# Designing a minibinder for a Dermacoccaceae phosphotransferase

Target phosphotransferase: MTDERGRLFVITGIQASGKTTVGTALAKTLTKSVFIDGDTIGGFVVSGREMMTRPPTQEAIEQLLFRYVGALVVADTYRTAGFDAVIADNIYGDYLIDFLELAHPEPVHLVMLNPSKDTVALREMERGKDSYRDGFTIESLWDTVEFATKRVGLWLDNSHLTVAETVMEILRRQPEAAVEYDG

Starting binder, the first reference: MRRLFALLLAAAAGNPEAEQFARNRVRSIISFFEKYLERVPLSDKRRRRIDRFIDFLEELLED

Predicted structure:
């Protein structure tokens, strides 16, 4: 079965958890792969874009769901050509269940990057970005992941891991990442 | 989004296993949004928008 459909990897975590950097690096280690950044898919909305807030608008929720659909369909297109696909996006809280239902029945190799609050704060400061606004704080999103997100797939505390070490852990522990969600 | 689904199905054409995979993805998306319409209170306008999207996906599967 050497010419079959590529695998699906999903790297999620809060802003500044390292998901884009880790997802890109993971994809580069795979023999034949594509990397799909959820922010890129979301950026296709050039007019009428609504970002998530607390509480979210219904429009923002629907744009998030279509963003997940778009990422999956792009991934599937390449997977039929034998490319592994790595998606990096903000997939936690109740939206993890939504994503897994959209991805069903195919298995997903799901990785949650779950560094400490202090690590997230340091990485956000080092990036020089202001990703935590519109009612979102590091604590609020970290708590959503820790206490309001279904614990499936590989949860990896990368606080003290380099990008390369994180990728090595994902590959070593790949069977733990496999999720076959069924409602 | 309509062209993206057409490209997925076209990429899978001629390989029965790939066709089944692509069709199953479309079915899963339909099922998700049908359930979404049942569980989420939506304005009539939003319901019709999602209904039209579901109708489009169902038409893709007819071929």
């Amino acid at each position: 079965m050497t010419d079959e459909r590529g695998r699906l990897f999903v790297i999620t975590g809060i802003q500044a958890s390292g998901k884009t950097t880790v997802g890109t690096a993971l994809a580069k280690t795979l023999t034949k792969s594509v990397f799909i950044d959820g922010d890129t898919i979301g950026g296709f909305v050039v007019s009428g874009r609504e970002m998530m807030t607390r509480p979210p608008t219904q429009e923002a929720i629907e744009q998030l769901l279509f963003r997940y659909v778009g990422a999956l369909v792009v991934a599937d297109t390449y997977r039929t050509a034998g490319f592994d696909a790595v998606i990096a996006d903000n997939i936690y809280g109740d939206y993890l269940i939504d994503f897994l239902e959209l991805a069903h029945p195919e298995p997903v190799h799901l990785v949650m990057l779950n560094p400490s609050k202090d690590t997230v704060a340091l990485r956000e400061m080092e990036r020089g970005k202001d990703s935590y606004r519109d009612g979102f704080t590091i604590e609020s999103l970290w708590d959503t992941v820790e206490f309001a997100t279904k614990r499936v797939g590989l949860w990896l505390d990368n606080s003290h891991l380099t990008v390369a070490e994180t990728v090595m852990e994902i590959l070593r522990r790949q069977p733990e990442a496999a999720v076959e969600y069924d409602g | 989004m309509r062209r993206l689904f057409a490209l997925l199905l076209a990429a899978a054409a001629g390989n029965p296993e790939a066709e089944q995979f692509a069709r199953n993805r479309v079915r899963s998306i339909i099922s998700f949004f049908e359930k979404y319409l049942e569980r989420v209170p939506l304005s009539d306008k939003r319901r019709r928008r999602i209904d039209r999207f579901i109708d489009f996906l169902e038409e893709l599967l007819e071929d």

All structures and binding outcomes here are computer predictions, not measurements.

## Step 1

Problem: Tag the predicted binding of the binder's M1L, S31R variant against the reference: better, worse or tie.

Solution: Worse. M1 lies against target V69 and G70, whereas branched leucine keeps only V69, suggesting a poorer fit. The new R31 merely grazes target H104.

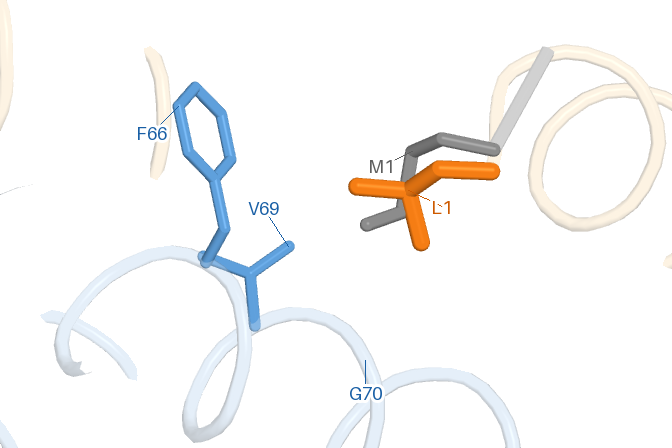
M1L near target F66, V69 and G70, with the old side chain gray, the new one orange and target residues blue. Throughout, dashed lines are the polar contacts of just the one model drawn; only those that persist from model to model count as bonds in the text.

## Step 2

Problem: What would you expect L4M with I29V to do to binding strength?

Solution: Probably weaken it. In helix 1, L4 covers target G70, V73 and V74, while methionine keeps only V73. In helix 2, the smaller V29 loses target L102. Both changes thin the hydrophobic contact.

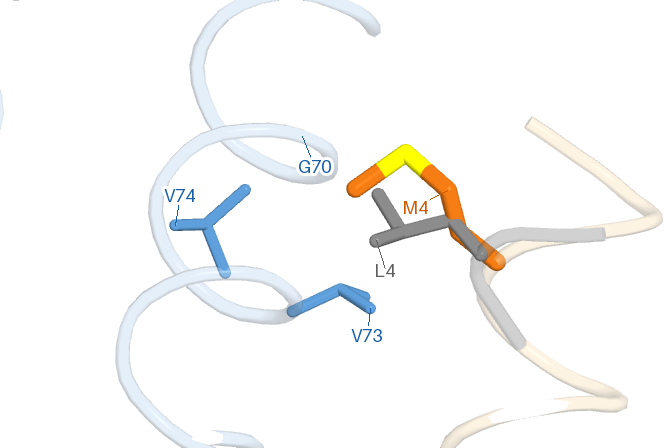
L4M near target G70, V73 and V74.

## Step 3

Problem: True or false: F21H with N24D is predicted to outperform the reference.

Solution: True, and this becomes the reference. H21 keeps target R5 and E106 but leaves D76, R79 and T80, and D24 brushes target H104 and P105. Binder R25 gains a salt bridge to target E106 and contact with L72. These charged surroundings may suit histidine better than phenylalanine, though either change could be responsible.

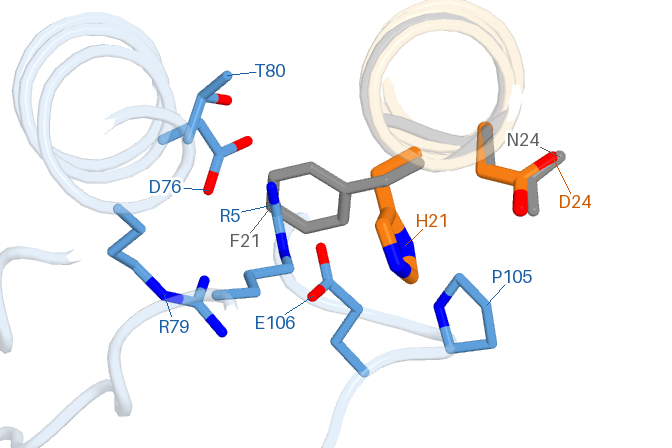
F21H and N24D near target R5, D76, R79, T80, P105 and E106.

## Step 4

Problem: Is predicted binding preserved, improved or reduced following Y36N and R49Y?

Solution: Greatly reduced. In the reference, Y36 hydrogen-bonds to target Q58 and rests on L65, while R49 pairs with target E59 and E62. The variant cannot be placed reliably, so lost reach at 36 and lost charge at 49 are only possible causes.

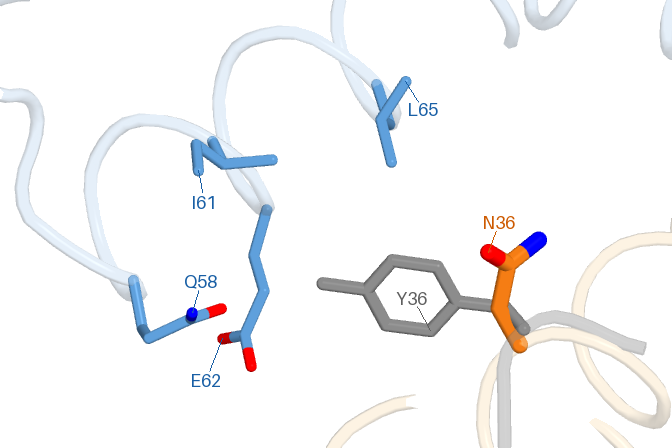
Y36N near target Q58, I61, E62 and L65.

## Step 5

Problem: Tag the predicted binding of S31R with Y36R: better, worse or tie.

Solution: Better, so both carry forward. R36 keeps tyrosine's contacts with target Q58 and L65 and adds a salt bridge to E62, although binder R39 loses its bridge to target D98. R31 again only grazes target H104, making R36 the likelier contributor.

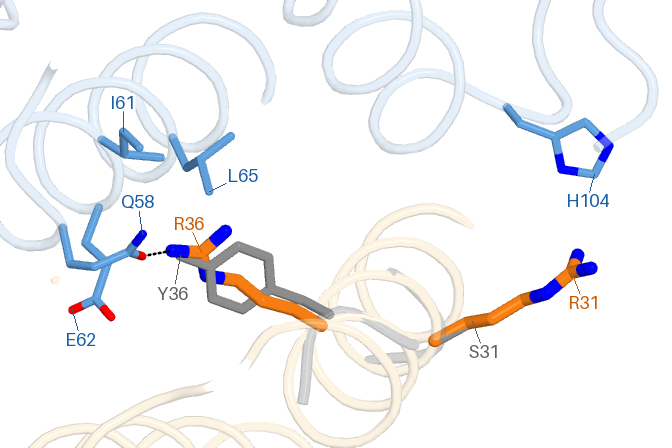
Y36R and S31R near target Q58, I61, E62, L65 and H104.

## Step 6

Problem: How would you expect L4S with F32H to affect binding?

Solution: Probably weaken it. Small, polar S4 gives up target G70, V73 and V74. H32 hydrogen-bonds to target E101 but loses phenylalanine's contact with L65. The polar gain apparently cannot repay the hydrophobic losses.

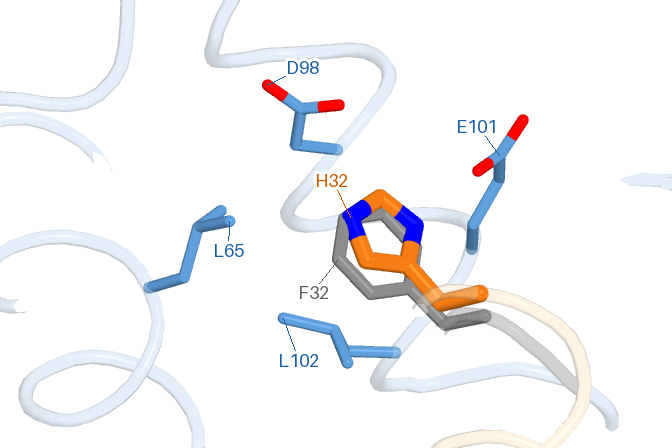
F32H near target L65, D98, E101 and L102.

## Step 7

Problem: True or false: R31K with F32R is predicted to outperform the reference.

Solution: False, it underperforms by a wide margin. R32 forms salt bridges to target D98 and E101, but both it and binder R36 lose target L65. K31 makes no lasting contact. Covering L65 seems more valuable than matching the nearby charges.

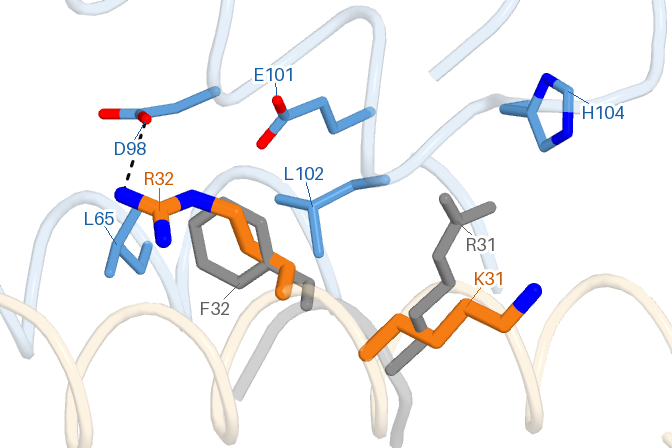
F32R and R31K near target L65, D98, E101, L102 and H104.

## Step 8

Problem: Is predicted binding preserved, improved or reduced following the binder changes F5R and S28V?

Solution: Sharply reduced, with no trustworthy binding position. Arginine brings charge where F5 meets hydrophobic target V73, and valine lacks the hydroxyl with which S28 can bond to the target's H104 backbone. Either could be costly.

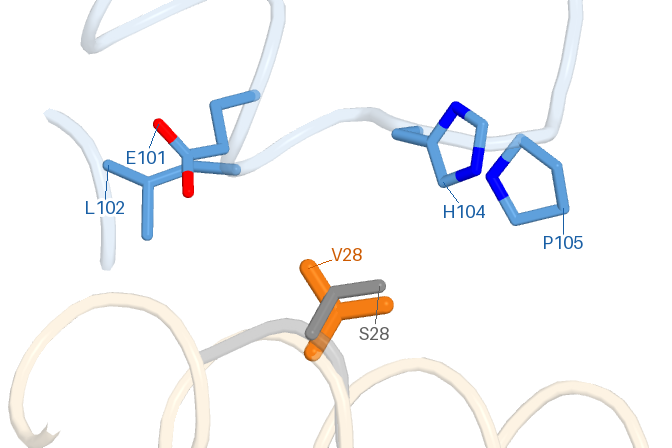
S28V near target E101, L102, H104 and P105.

## Step 9

Problem: Tag the predicted binding of L4S with S28Q: better, worse or tie.

Solution: Much worse. S4 only skims target V73. The longer Q28 touches target H104 but hydrogen-bonds to the backbone of E101 instead. Binder H21, D24 and R25 each shed contact, suggesting that helix 2 sits less snugly.

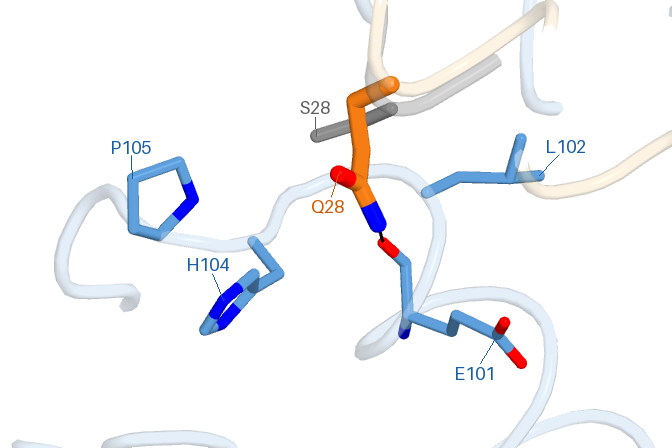
S28Q near target E101, L102, H104 and P105.

## Step 10

Problem: What would you expect A11V with R46I to do to binding strength?

Solution: Probably strengthen it, making this the reference. V11 touches target T80, as alanine does. In helix 3, I46 gives up salt bridges to target E59 and E62 but stays against Q58 and E62. The backbone of binder P41 and S43 now hydrogen-bonds to target Q58, while R36 loses its bond there. Compact isoleucine may let this loop settle closer, though V11 could also contribute.

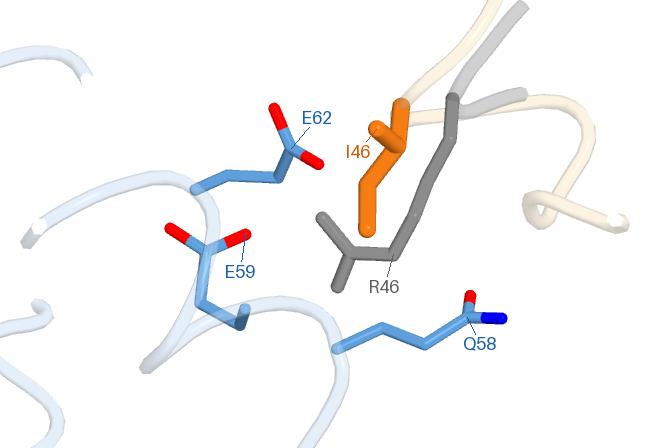
R46I near target Q58, E59 and E62.

## Step 11

Problem: True or false: F32S with R49K is predicted to outperform the reference.

Solution: False, it underperforms. Of the target residues under F32 (L65, D98, E101 and L102), serine reaches only L102. K49 keeps the bridge to target E59 and adds E62, which binder R36 loses. The missing ring is the likelier cause.

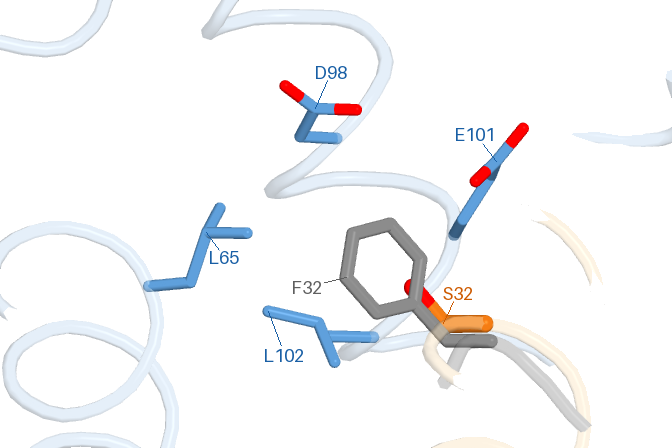
F32S near target L65, D98, E101 and L102.

## Step 12

Problem: Is predicted binding preserved, improved or reduced following M1L and L61I?

Solution: Reduced. L1 keeps target V69 and trades G70 for F66. Binder position 61 stays off the interface with either residue, so suspicion falls on losing methionine, though an effect on the binder's fold is possible.

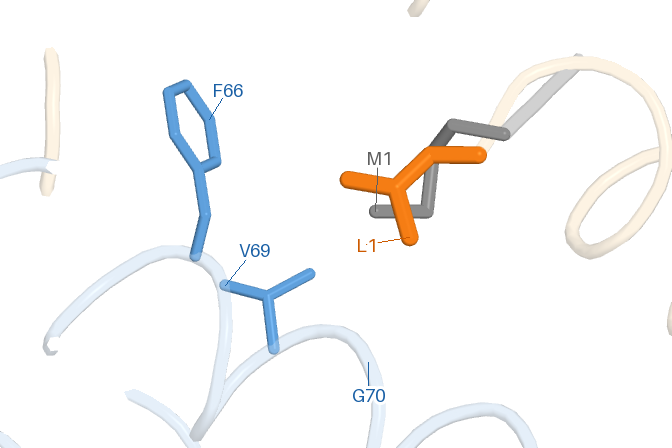
M1L near target F66, V69 and G70.

## Step 13

Problem: Tag the predicted binding of M1L with A18K: better, worse or tie.

Solution: Far worse. L1 touches only target F66, leaving V69 and G70. K18 hydrogen-bonds to the backbone of target T80, which alanine only brushes. The contacts do not fully explain so large a drop.

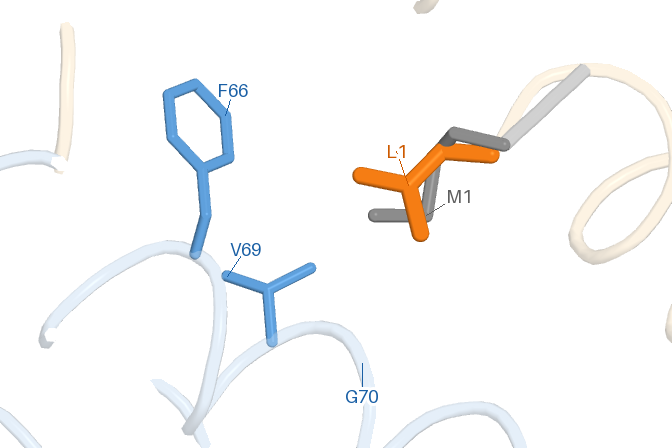
M1L near target F66, V69 and G70.

## Step 14

Problem: How would you expect M1F with I46F to affect binding?

Solution: Probably weaken it greatly. F1 adds target F66 and F46 adds target E59, both keeping the earlier contacts. However, the binder loop's backbone bonds to target Q58 disappear, perhaps because the ring at 46 holds the loop away.

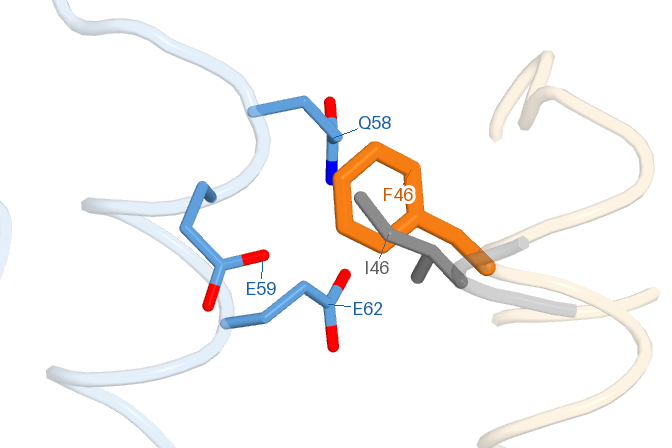
I46F near target Q58, E59 and E62.

## Step 15

Problem: True or false: R36Y with I46R is predicted to outperform the reference.

Solution: False, it underperforms. With these starting residues restored, Y36 bonds to target Q58 but cannot form a salt bridge to E62, while R46 regains bridges to target E59 and E62. The loop's backbone bonds to Q58 vanish again, consistent with limited room at 46.

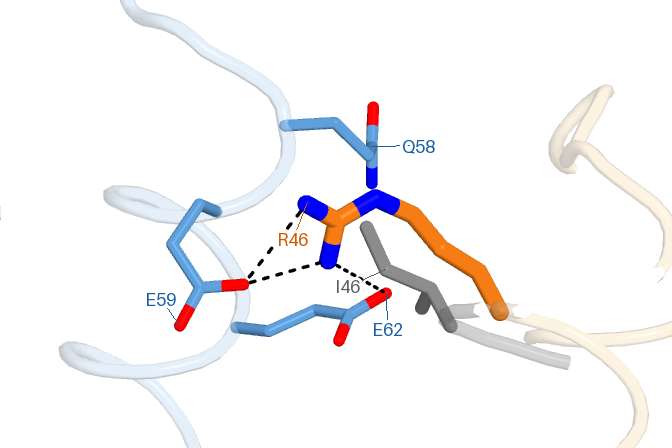
I46R near target Q58, E59 and E62.

## Step 16

Problem: Is predicted binding preserved, improved or reduced following M1H and L4M?

Solution: Reduced. H1 leaves target V69 and G70 and just skims F66, while M4 keeps target V73 and trades V74 for G70. Polar histidine probably suits this hydrophobic patch poorly.

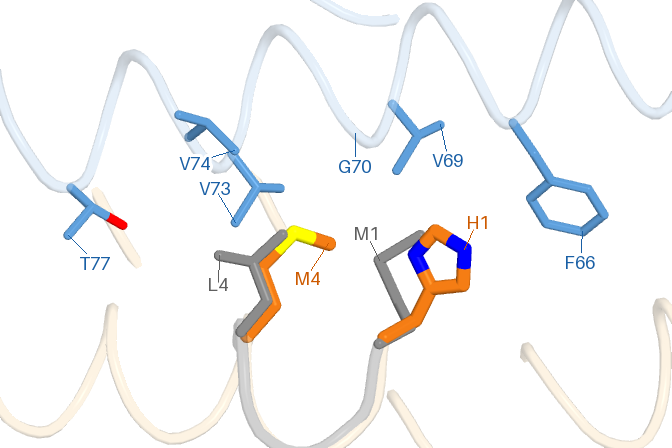
L4M and M1H near target F66, V69, G70, V73, V74 and T77.

## Step 17

Problem: Tag the predicted binding of R25M with L42V: better, worse or tie.

Solution: Much worse. R25 forms salt bridges to target D76 and E106 and hydrogen bonds to the L102 and A103 backbone. Methionine touches target L72, V73 and D76 but cannot replace those bonds, and binder L4 and L7 lose their contacts. Position 42 remains marginal, so R25M is the likelier cause.

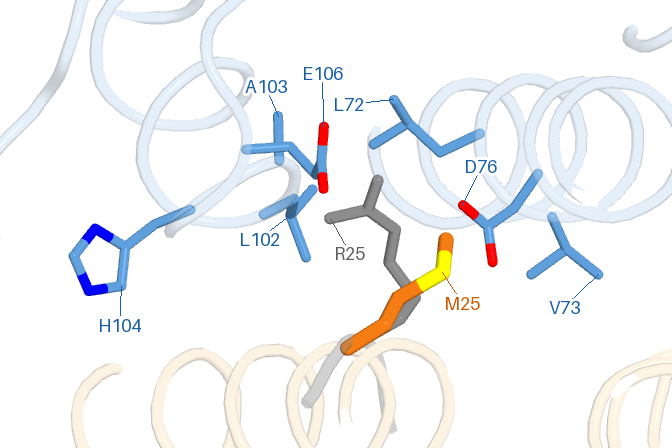
R25M near target L72, V73, D76, L102, A103, H104 and E106.

## The final design

The best design comes from step 10. It carries A11V, F21H, N24D, S31R, Y36R and R46I, and is predicted to bind far better than the start, with a confidently modelled interface.

Final binder: MRRLFALLLAVAAGNPEAEQHARDRVRSIIRFFEKRLERVPLSDKIRRRIDRFIDFLEELLED

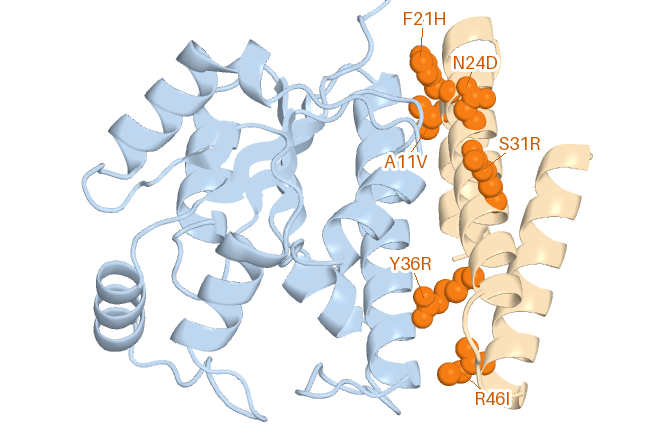
The final complex, with the target pale blue, the binder pale orange and side chains that differ from the start as orange spheres.

## What the target wants

Changes come in pairs, so preferences at single positions are inferred. The predictions favor hydrophobic binder residues M1, L4, F5 and L8 over the target's V69, G70, V73 and V74 patch, and F32 spanning target L65 and L102.

On the polar side, they favor binder R25 between target D76 and E106, a small hydrogen-bonding S28 at the target's H104 backbone, and H21 with D24 near target P105 and E106. Positive side chains at binder 36 and 49 suit target E62 and E59, while compact I46 appears to let the binder's loop bond to target Q58.

The predictions argue against replacing M1 or R25, putting polar residues at 4, 5 or 32, enlarging 28, and placing long or bulky side chains at 46. An added salt bridge seems a poor trade when it costs hydrophobic cover or backbone hydrogen bonds.